The starting design was a 90-residue minibinder against a SMODS and SLOG-associating 2TM effector domain-containing protein from Gammaproteobacteria.

Target sequence: MYQTRYWNLLKELKAQVAYLHGYAARDELYDKAVNIFLGLTSSVSIAGWAIWTEYQLVWACIIAASQVVTAIKPFFPFNQRLKVVSELNNHIQSIFLETERGWFKVSEGQLSEEEIHNETVKLKDRVLSAERATLNGVILPRKLDLKKSSEASADEYFTINYLS

Starting design: RRIIIKIIIKKIKEILETIEEIIFLTQIVALLKVIKTQLKKELKKTKKKKEKKKITTEITTVEKAIQTLEIDIKKEKEEVIETIKELIEE

Modelled complex:
């Protein structure tokens, strides 16, 4: 009973590490795409095209849109969210490694059911503490595609490392 | 009761944030597509090999950004639909 609950925690932590990693990568991509757009609209070549091309109105609209995007960008802080998620993921990775290290004792029968329960609760409390310390009220919208891929990644990890 | 209301409010907040992301990213894709079209037109006018290579690199960068964003926007829309379905079933 409690050995299975410890193992489920170990699997959940690995899945959470993969989930947060994918979340950070997606936010990094969004920030990069915005910066690509802004970098191109501020280019001397595009400014020259806005003056000299037959599509002068289109380029003027693009430049005006870039000013709107620049003004709005601080309200979509993908870079700030990236930092929060990355920090949380570092904490969860550390907790995962500790949990995996402890699995040896649990799987070898070195701990009583009460000891396994206490370790499981202790590790869950550390996860909750890490979330409170890093998220600080930030809303992370659920991303089901990342959840599914992270669970698949975790299953692969345990298949390779724990099953013959 | 109060727990159910809190769950519903949380899901609504997540939907709104996801919709705001979808709207913003969709506008970025539209702007990138316009820029791509103009870069292709400028490529046809450019004779210098060095400048052609620069414009081609910029087009490739924009194309990759568009492709990746369109995939992620589709996933974001599916997330909104799934969250709405969960709200209706409750």
């Amino acid at each position: 009973m409690y050995q299975t609950r410890y193992w489920n925690l170990l699997k959940e932590l690995k899945a959470q590490v993969a989930y947060l990693h994918g979340y950070a990568a997606r936010d990094e991509l969004y920030d990069k795409a915005v910066n690509i757009f802004l970098g191109l609209t501020s280019s001397v070549s595009i400014a020259g095209w806005a003056i000299w091309t037959e599509y002068q109105l289109v380029w003027a609209c693009i430049i005006a849109a870039s000013q709107v995007v620049t003004a709005i960008k601080p309200f979509f802080p993908f870079n700030q969210r990236l930092k929060v998620v990355s920090e949380l993921n570092n904490h969860i990775q550390s907790i995962f490694l500790e949990t995996e290290r402890g699995w040896f004792k649990v799987s070898e029968g070195q701990l009583s059911e009460e000891e396994i329960h206490n370790e499981t609760v202790k590790l869950k409390d550390r996860v909750l503490s890490a979330e409170r310390a890093t998220l600080n009220g930030v809303i992370l919208p659920r991303k089901l595609d990342l959840k599914k891929s992270s669970e698949a990644s975790a299953d692969e990890y345990f298949t390779i490392n724990y099953l013959s | 009761r109060r727990i159910i209301i809190k769950i519903i409010i949380k899901k609504i907040k997540e939907i709104l944030e996801t919709i705001e992301e979808i709207i913003f990213l969709t506008q970025i894709v539209a702007l990138l597509k316009v820029i791509k079209t103009q870069l292709k037109k400028e490529l046809k006018k450019t004779k210098k090999k060095k400048e052609k290579k620069k414009i081609t690199t910029e087009i490739t960068t924009v194309e990759k950004a568009i492709q990746t964003l369109e995939i992620d926007i589709k996933k974001e829309k599916e997330e909104v639909i799934e969250t709405i379905k969960e709200l209706i079933e409750e």

The binder laid two helices along the target. On the first, F24, I28, L31 and I35 covered a hydrophobic stretch that included the target's V34, F37, I62 and F76. On the second, L69 rested on the target's Y30 and A33, while E76, E79 and E86 paired with the target's R142 and K143. These structures, like every verdict on whether a swap helped, hurt or left binding alone, came from computation rather than measurement.

## Position 72

The first variant was D72->N, on the binder's second helix, where the aspartate lay against the target's Y30. Computed binding went up sharply.

The asparagine stayed on Y30 and added a hydrogen bond to the target's R26. Farther off, binder E14 gained a hydrogen bond to the backbone of target R142. A neutral amide may have suited this partly covered spot because it costs less to strip of water than a carboxylate does. This variant became the current lead.

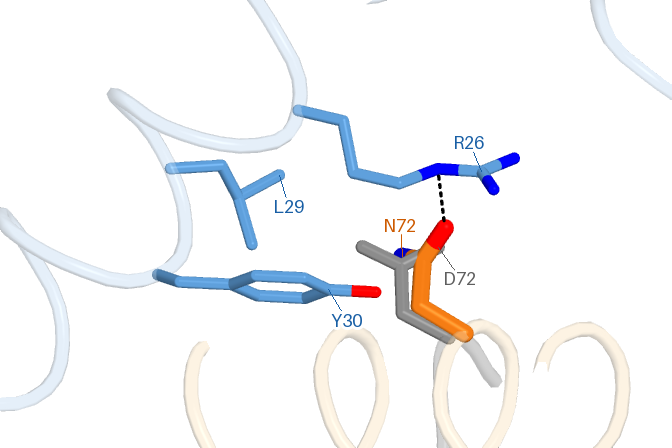
D72->N beside target R26, L29 and Y30, with the old side chain in gray, the new one in orange and target residues in blue. Each close-up shows one of several predicted models, with close polar atoms joined by dashes; some don't hold up in repeat predictions, and the text doesn't count them.

## Lysine at 17

E17->K reversed a charge on the first helix, where the glutamate touched the target's P77 and P141. The variant was predicted to bind far more weakly.

No reliable bound arrangement emerged, so there were no new contacts to inspect. Repulsion from the target's nearby R81 was one plausible cause.

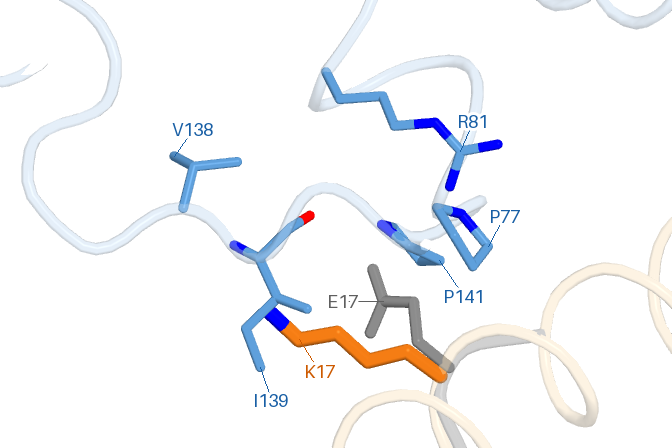
E17->K laid onto the earlier design's pose, near target P77, R81, I139 and P141.

## Serine at 76

The second helix's E76 formed salt bridges with the target's R26 and K143 and a hydrogen bond with its Y30. The swap E76->S was expected to reduce affinity greatly.

The modelled complex became uncertain. Serine is short and uncharged, and probably could not stand in for a side chain that reached three partners at once.

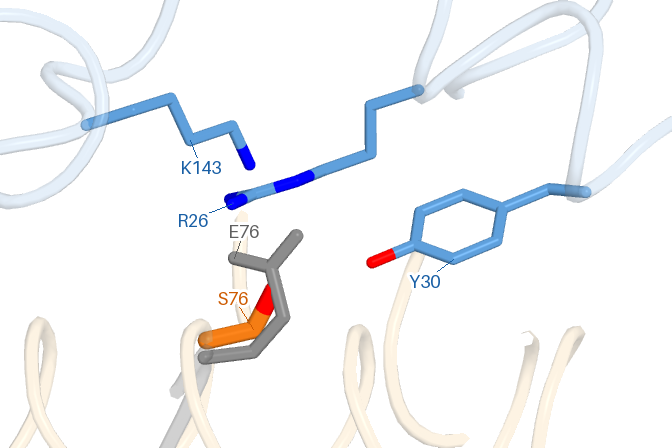
E76->S overlaid on the earlier pose, with target R26, Y30 and K143.

## Position 69

Next came L69->R, replacing the second-helix leucine that sat on the target's Y30 and A33. Computed binding dropped steeply.

The binder could not be placed with confidence. The likely trouble was a long, charged side chain in a snug nonpolar site, where it would struggle to find either room or water.

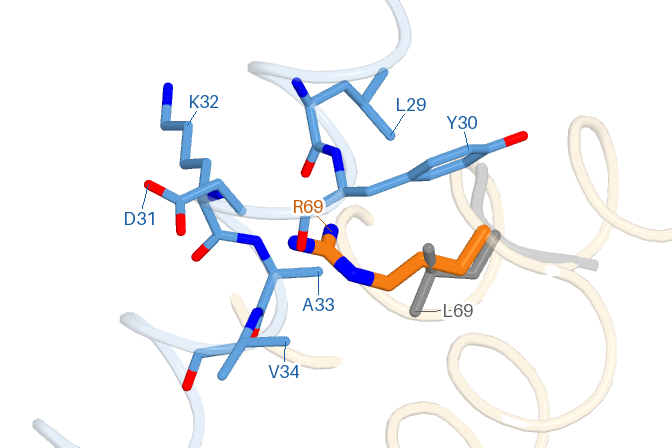
L69->R superimposed on the earlier pose, along target residues L29 to V34.

## Position 79

E79, on the second helix, ran along the target's loop at R142 and K143, forming a salt bridge to R142 and a hydrogen bond to the backbone of L144. Changing it by E79->W was predicted to diminish binding severely.

No dependable structure of the complex resulted. Tryptophan offers plenty of surface, but it lacks the carboxylate that presumably held this polar stretch.

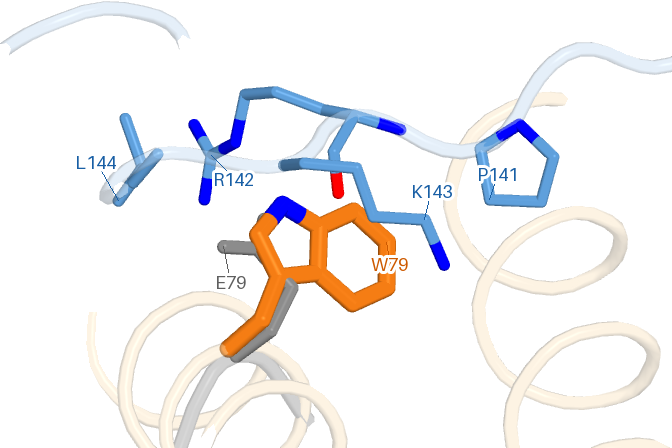
E79->W placed on the earlier pose, beside target P141, R142, K143 and L144.

## Position 38

Q38->E put a charge on a first-helix side chain that leaned on the target's V58 and W59. This variant was predicted to bind more weakly.

The glutamate touched the same two residues, although binder E20 lost touch with target P77 and binder E17 picked up target I139. With the shape nearly unchanged, the penalty may have come from holding an unpaired charge against nonpolar groups.

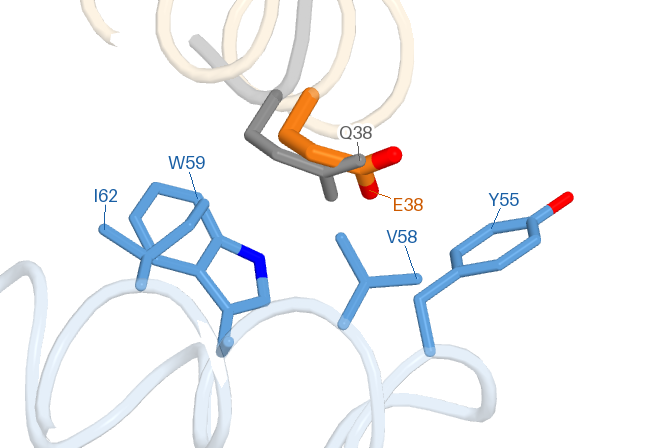
Q38->E among target Y55, V58, W59 and I62.

## Lysine at 76

E76->K returned to the binder glutamate that linked the target's R26, Y30 and K143. A large fall in computed binding followed.

As with serine, the binding mode was left unresolved. Lysine restored the length but faced two positive residues with a positive charge of its own. Together, the two variants suggested that this site needed an acid.

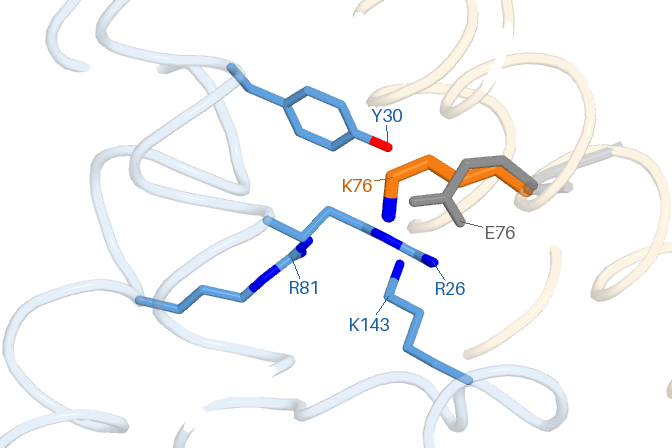
E76->K set on the earlier pose, with target R26, Y30, R81 and K143.

## Position 58

On the second helix, E58 lay against the target's L40, and E58->L gave that leucine a hydrophobic neighbour. The swap was expected to reduce affinity substantially.

The new leucine only grazed L40. Elsewhere, binder E17 and E20 both left target P77, and binder I28 shifted from target V34 to F37. The pose may have slipped, though the contacts did not fully explain so large a loss.

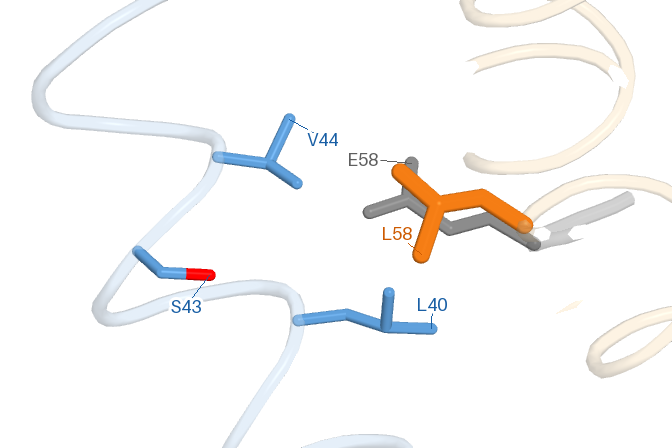
E58->L next to target L40, S43 and V44.

## Glutamine at 17

E17->Q removed the charge from the binder residue resting on the target's P77 and P141. It was predicted to boost binding.

The glutamine kept both prolines, touched target I139 and made a hydrogen bond to its backbone. Unlike glutamate, an amide can donate a hydrogen bond, and unlike lysine it brings no positive charge toward target R81. That could account for all three residues tested here. The variant took over as the current lead, carrying D72->N and E17->Q.

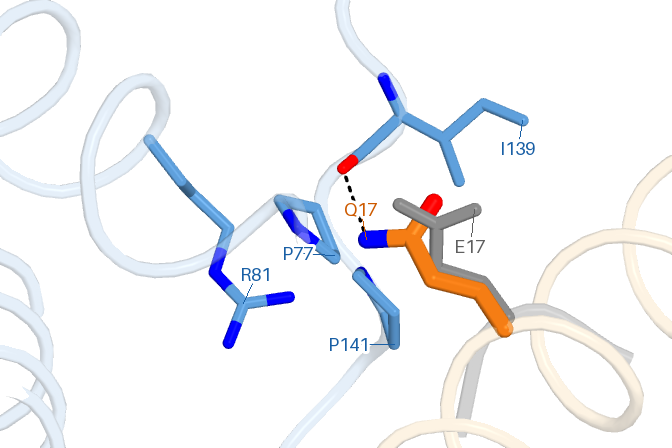
E17->Q with target P77, R81, I139 and P141.

## Positions 17, 31 and 35

Q17->E + L31->K + I35->L altered three sites on the first helix. The glutamine had its backbone bond to target I139, L31 touched target F37 and A65, and I35 touched target F37 and I62. Computed binding went down heavily.

No trustworthy placement was found. Reversing the glutamine swap probably cost something, and a lysine in the hydrophobic patch was a natural suspect, but neither L31->K nor I35->L was tested alone.

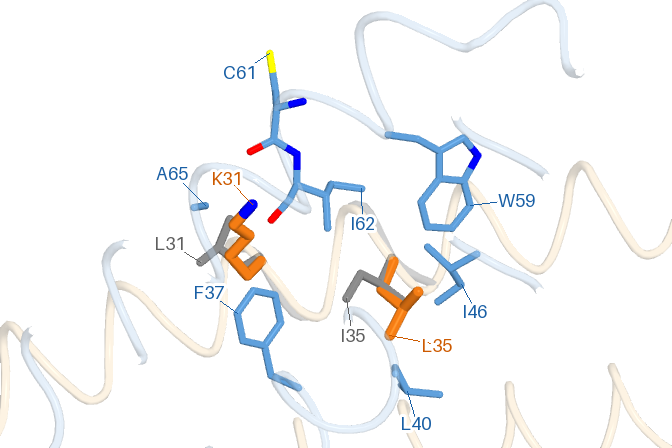
L31->K and I35->L laid over the earlier pose, near target F37, W59, I62 and A65.

## Position 62

V62->Q changed a second-helix valine that only brushed the target's L40. The variant was predicted to bind much more weakly.

Its position on the target was unclear, and such a faint original contact did not explain the result. Perhaps the valine helped the binder's own helices fit together.

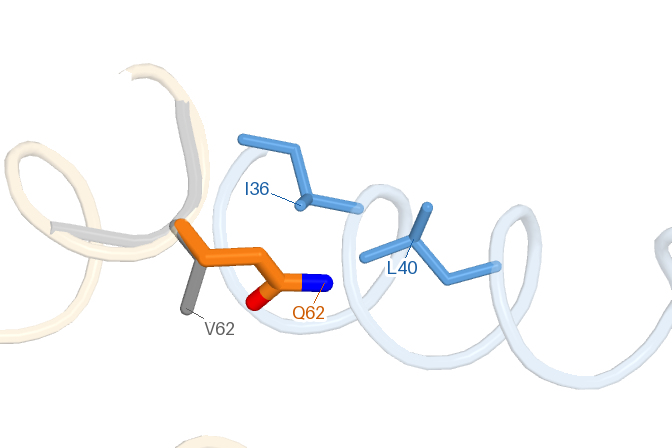
V62->Q overlaid on the earlier pose, beside target I36 and L40.

## Positions 14, 24 and 72

The next variant was E14->M + F24->I + N72->D. Binder E14 touched target P141 and bonded to the R142 backbone, F24 spanned target V34, V69, I72, F76 and F78, and N72 sat on target Y30 while bonding to R26. Together the swaps were expected to reduce affinity considerably.

The methionine traded its predecessor's contacts for target I139, and the isoleucine reached only the two phenylalanines. The aspartate bonded to Y30 instead of R26. Undoing D72->N likely contributed, given the first variant, but the blame could not be apportioned.

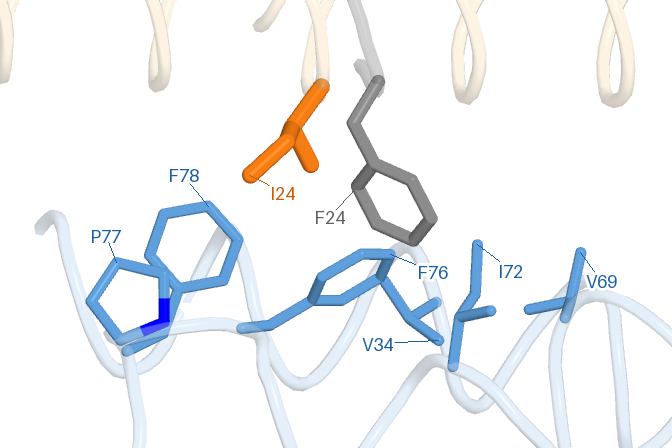
F24->I facing target V34, V69, I72, F76 and F78.

## Positions 18, 73 and 86

In T18->I + I73->E + E86->R, binder T18 and I73 had only glancing contact with target P141 and Y30, respectively, while E86 formed a salt bridge with target R142. The combination was predicted to diminish binding greatly.

It gave no convincing complex. Setting arginine against arginine could have turned attraction into repulsion, though either of the other swaps might also have mattered.

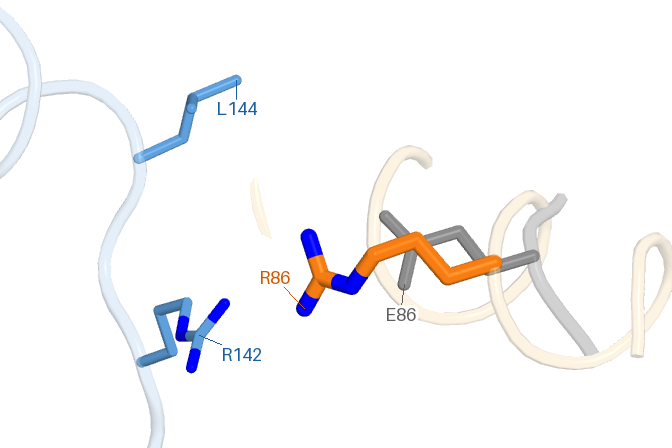
E86->R superimposed on the earlier pose, with target R142 and L144.

## Positions 24, 32 and 82

F24->I + L32->Y + E82->Q again changed the binder phenylalanine with its broad hydrophobic footprint. It also replaced L32, which touched target F37, and E82, which touched target L144. Computed binding went up.

The isoleucine again held only target F76 and F78, and the glutamine stayed on L144. The tyrosine lay against target I36 and F37 and hydrogen-bonded to the backbone at A33 and F37. Binder E21 gained a salt bridge to target K143, and binder E42 a hydrogen bond to target W59. Tyrosine's mix of ring and hydroxyl offered an appealing explanation, but no swap was isolated. All three passed into the current lead, showing that F24->I was at least tolerable in this company.

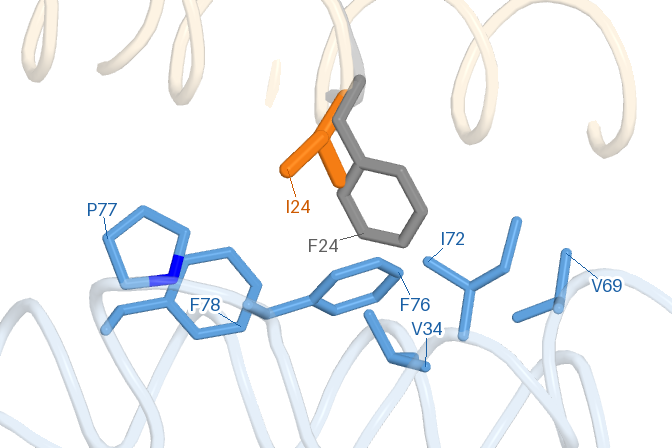
F24->I near target V34, V69, F76, P77 and F78.

## Positions 20, 31 and 72

E20->D + L31->T + N72->I replaced binder residues that touched, in turn, target P77, target F37 and A65, and target R26 and Y30. This design was predicted to bind far more weakly.

The shorter aspartate left P77 and scarcely reached target F76. The threonine kept F37 but exchanged A65 for target I62, and the isoleucine stayed on Y30 without the hydrogen bond to R26. Any of these changes could have contributed.

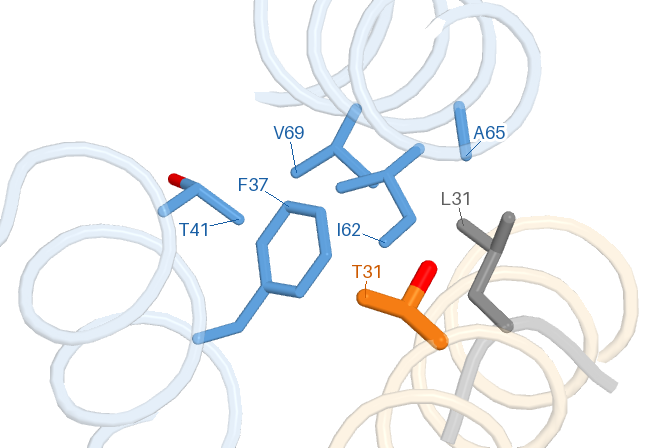
L31->T among target F37, T41, I62, A65 and V69.

## Positions 24, 42 and 69

For I24->V + E42->L + L69->I, the old binder residues were I24 on target F76 and F78, E42 on target W49 and hydrogen-bonded to W59, and L69 on target Y30 and A33. Computed binding fell a long way.

The valine kept both phenylalanines, but the leucine at 42 made no lasting contact, and neighbouring binder L39 lost both tryptophans too. The isoleucine at 69 held A33 but lost Y30. Loosening at two separate sites probably added up, although the swaps were not separated.

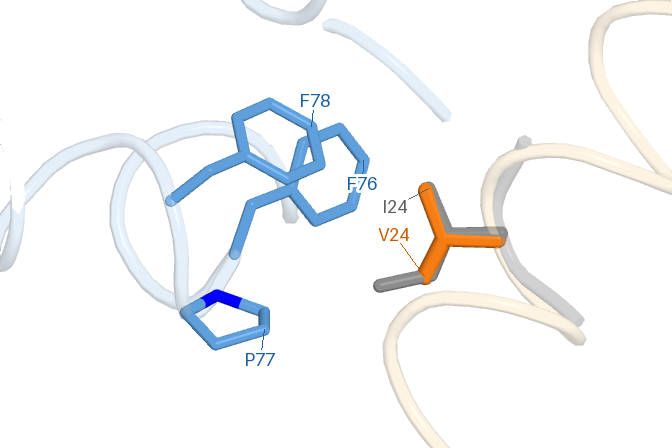
I24->V beside target F76, P77 and F78.

## What the target asked for

The best design overall carried E17->Q + F24->I + L32->Y + D72->N + E82->Q. It had a confidently modelled interface and was predicted to bind far more tightly than the start.

Final design: RRIIIKIIIKKIKEILQTIEEIIILTQIVALYKVIKTQLKKELKKTKKKKEKKKITTEITTVEKAIQTLEINIKKEKEEVIQTIKELIEE

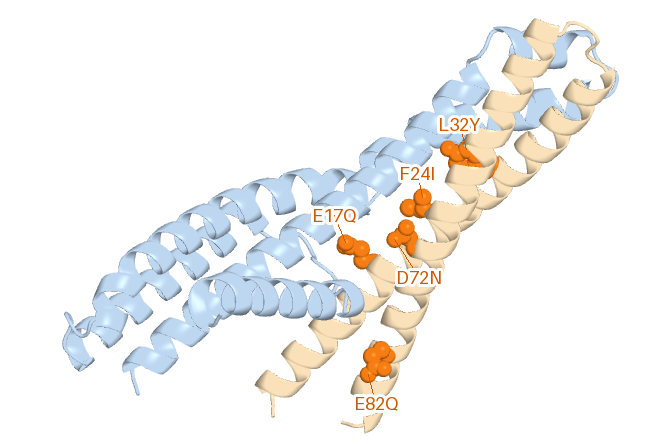
The whole final complex, with the target in pale blue, the binder in pale orange and side chains that differ from the start as orange spheres.

The predictions favored acids facing the target's basic patch of R26, R142 and K143: glutamate at binder positions 76 and 79 and, on less direct evidence, 86. They preferred neutral amides at binder positions 17, 38 and 72, where the side chain lay against nonpolar groups and, at 17 and 72, could also form a hydrogen bond.

Along the hydrophobic stretch, the favored design kept leucine at binder position 69 and nonpolar residues at 24, 28, 31 and 35. It had tyrosine at 32 beside target F37 and glutamate at 42 beside target W49 and W59, though these choices and most of that stretch were never tested singly.

The predictions argued against positive charge at binder positions 17, 69 and 76, against trading the acid at 79 for bulk, and against assuming that modest contacts such as binder E58 and V62 were free to change.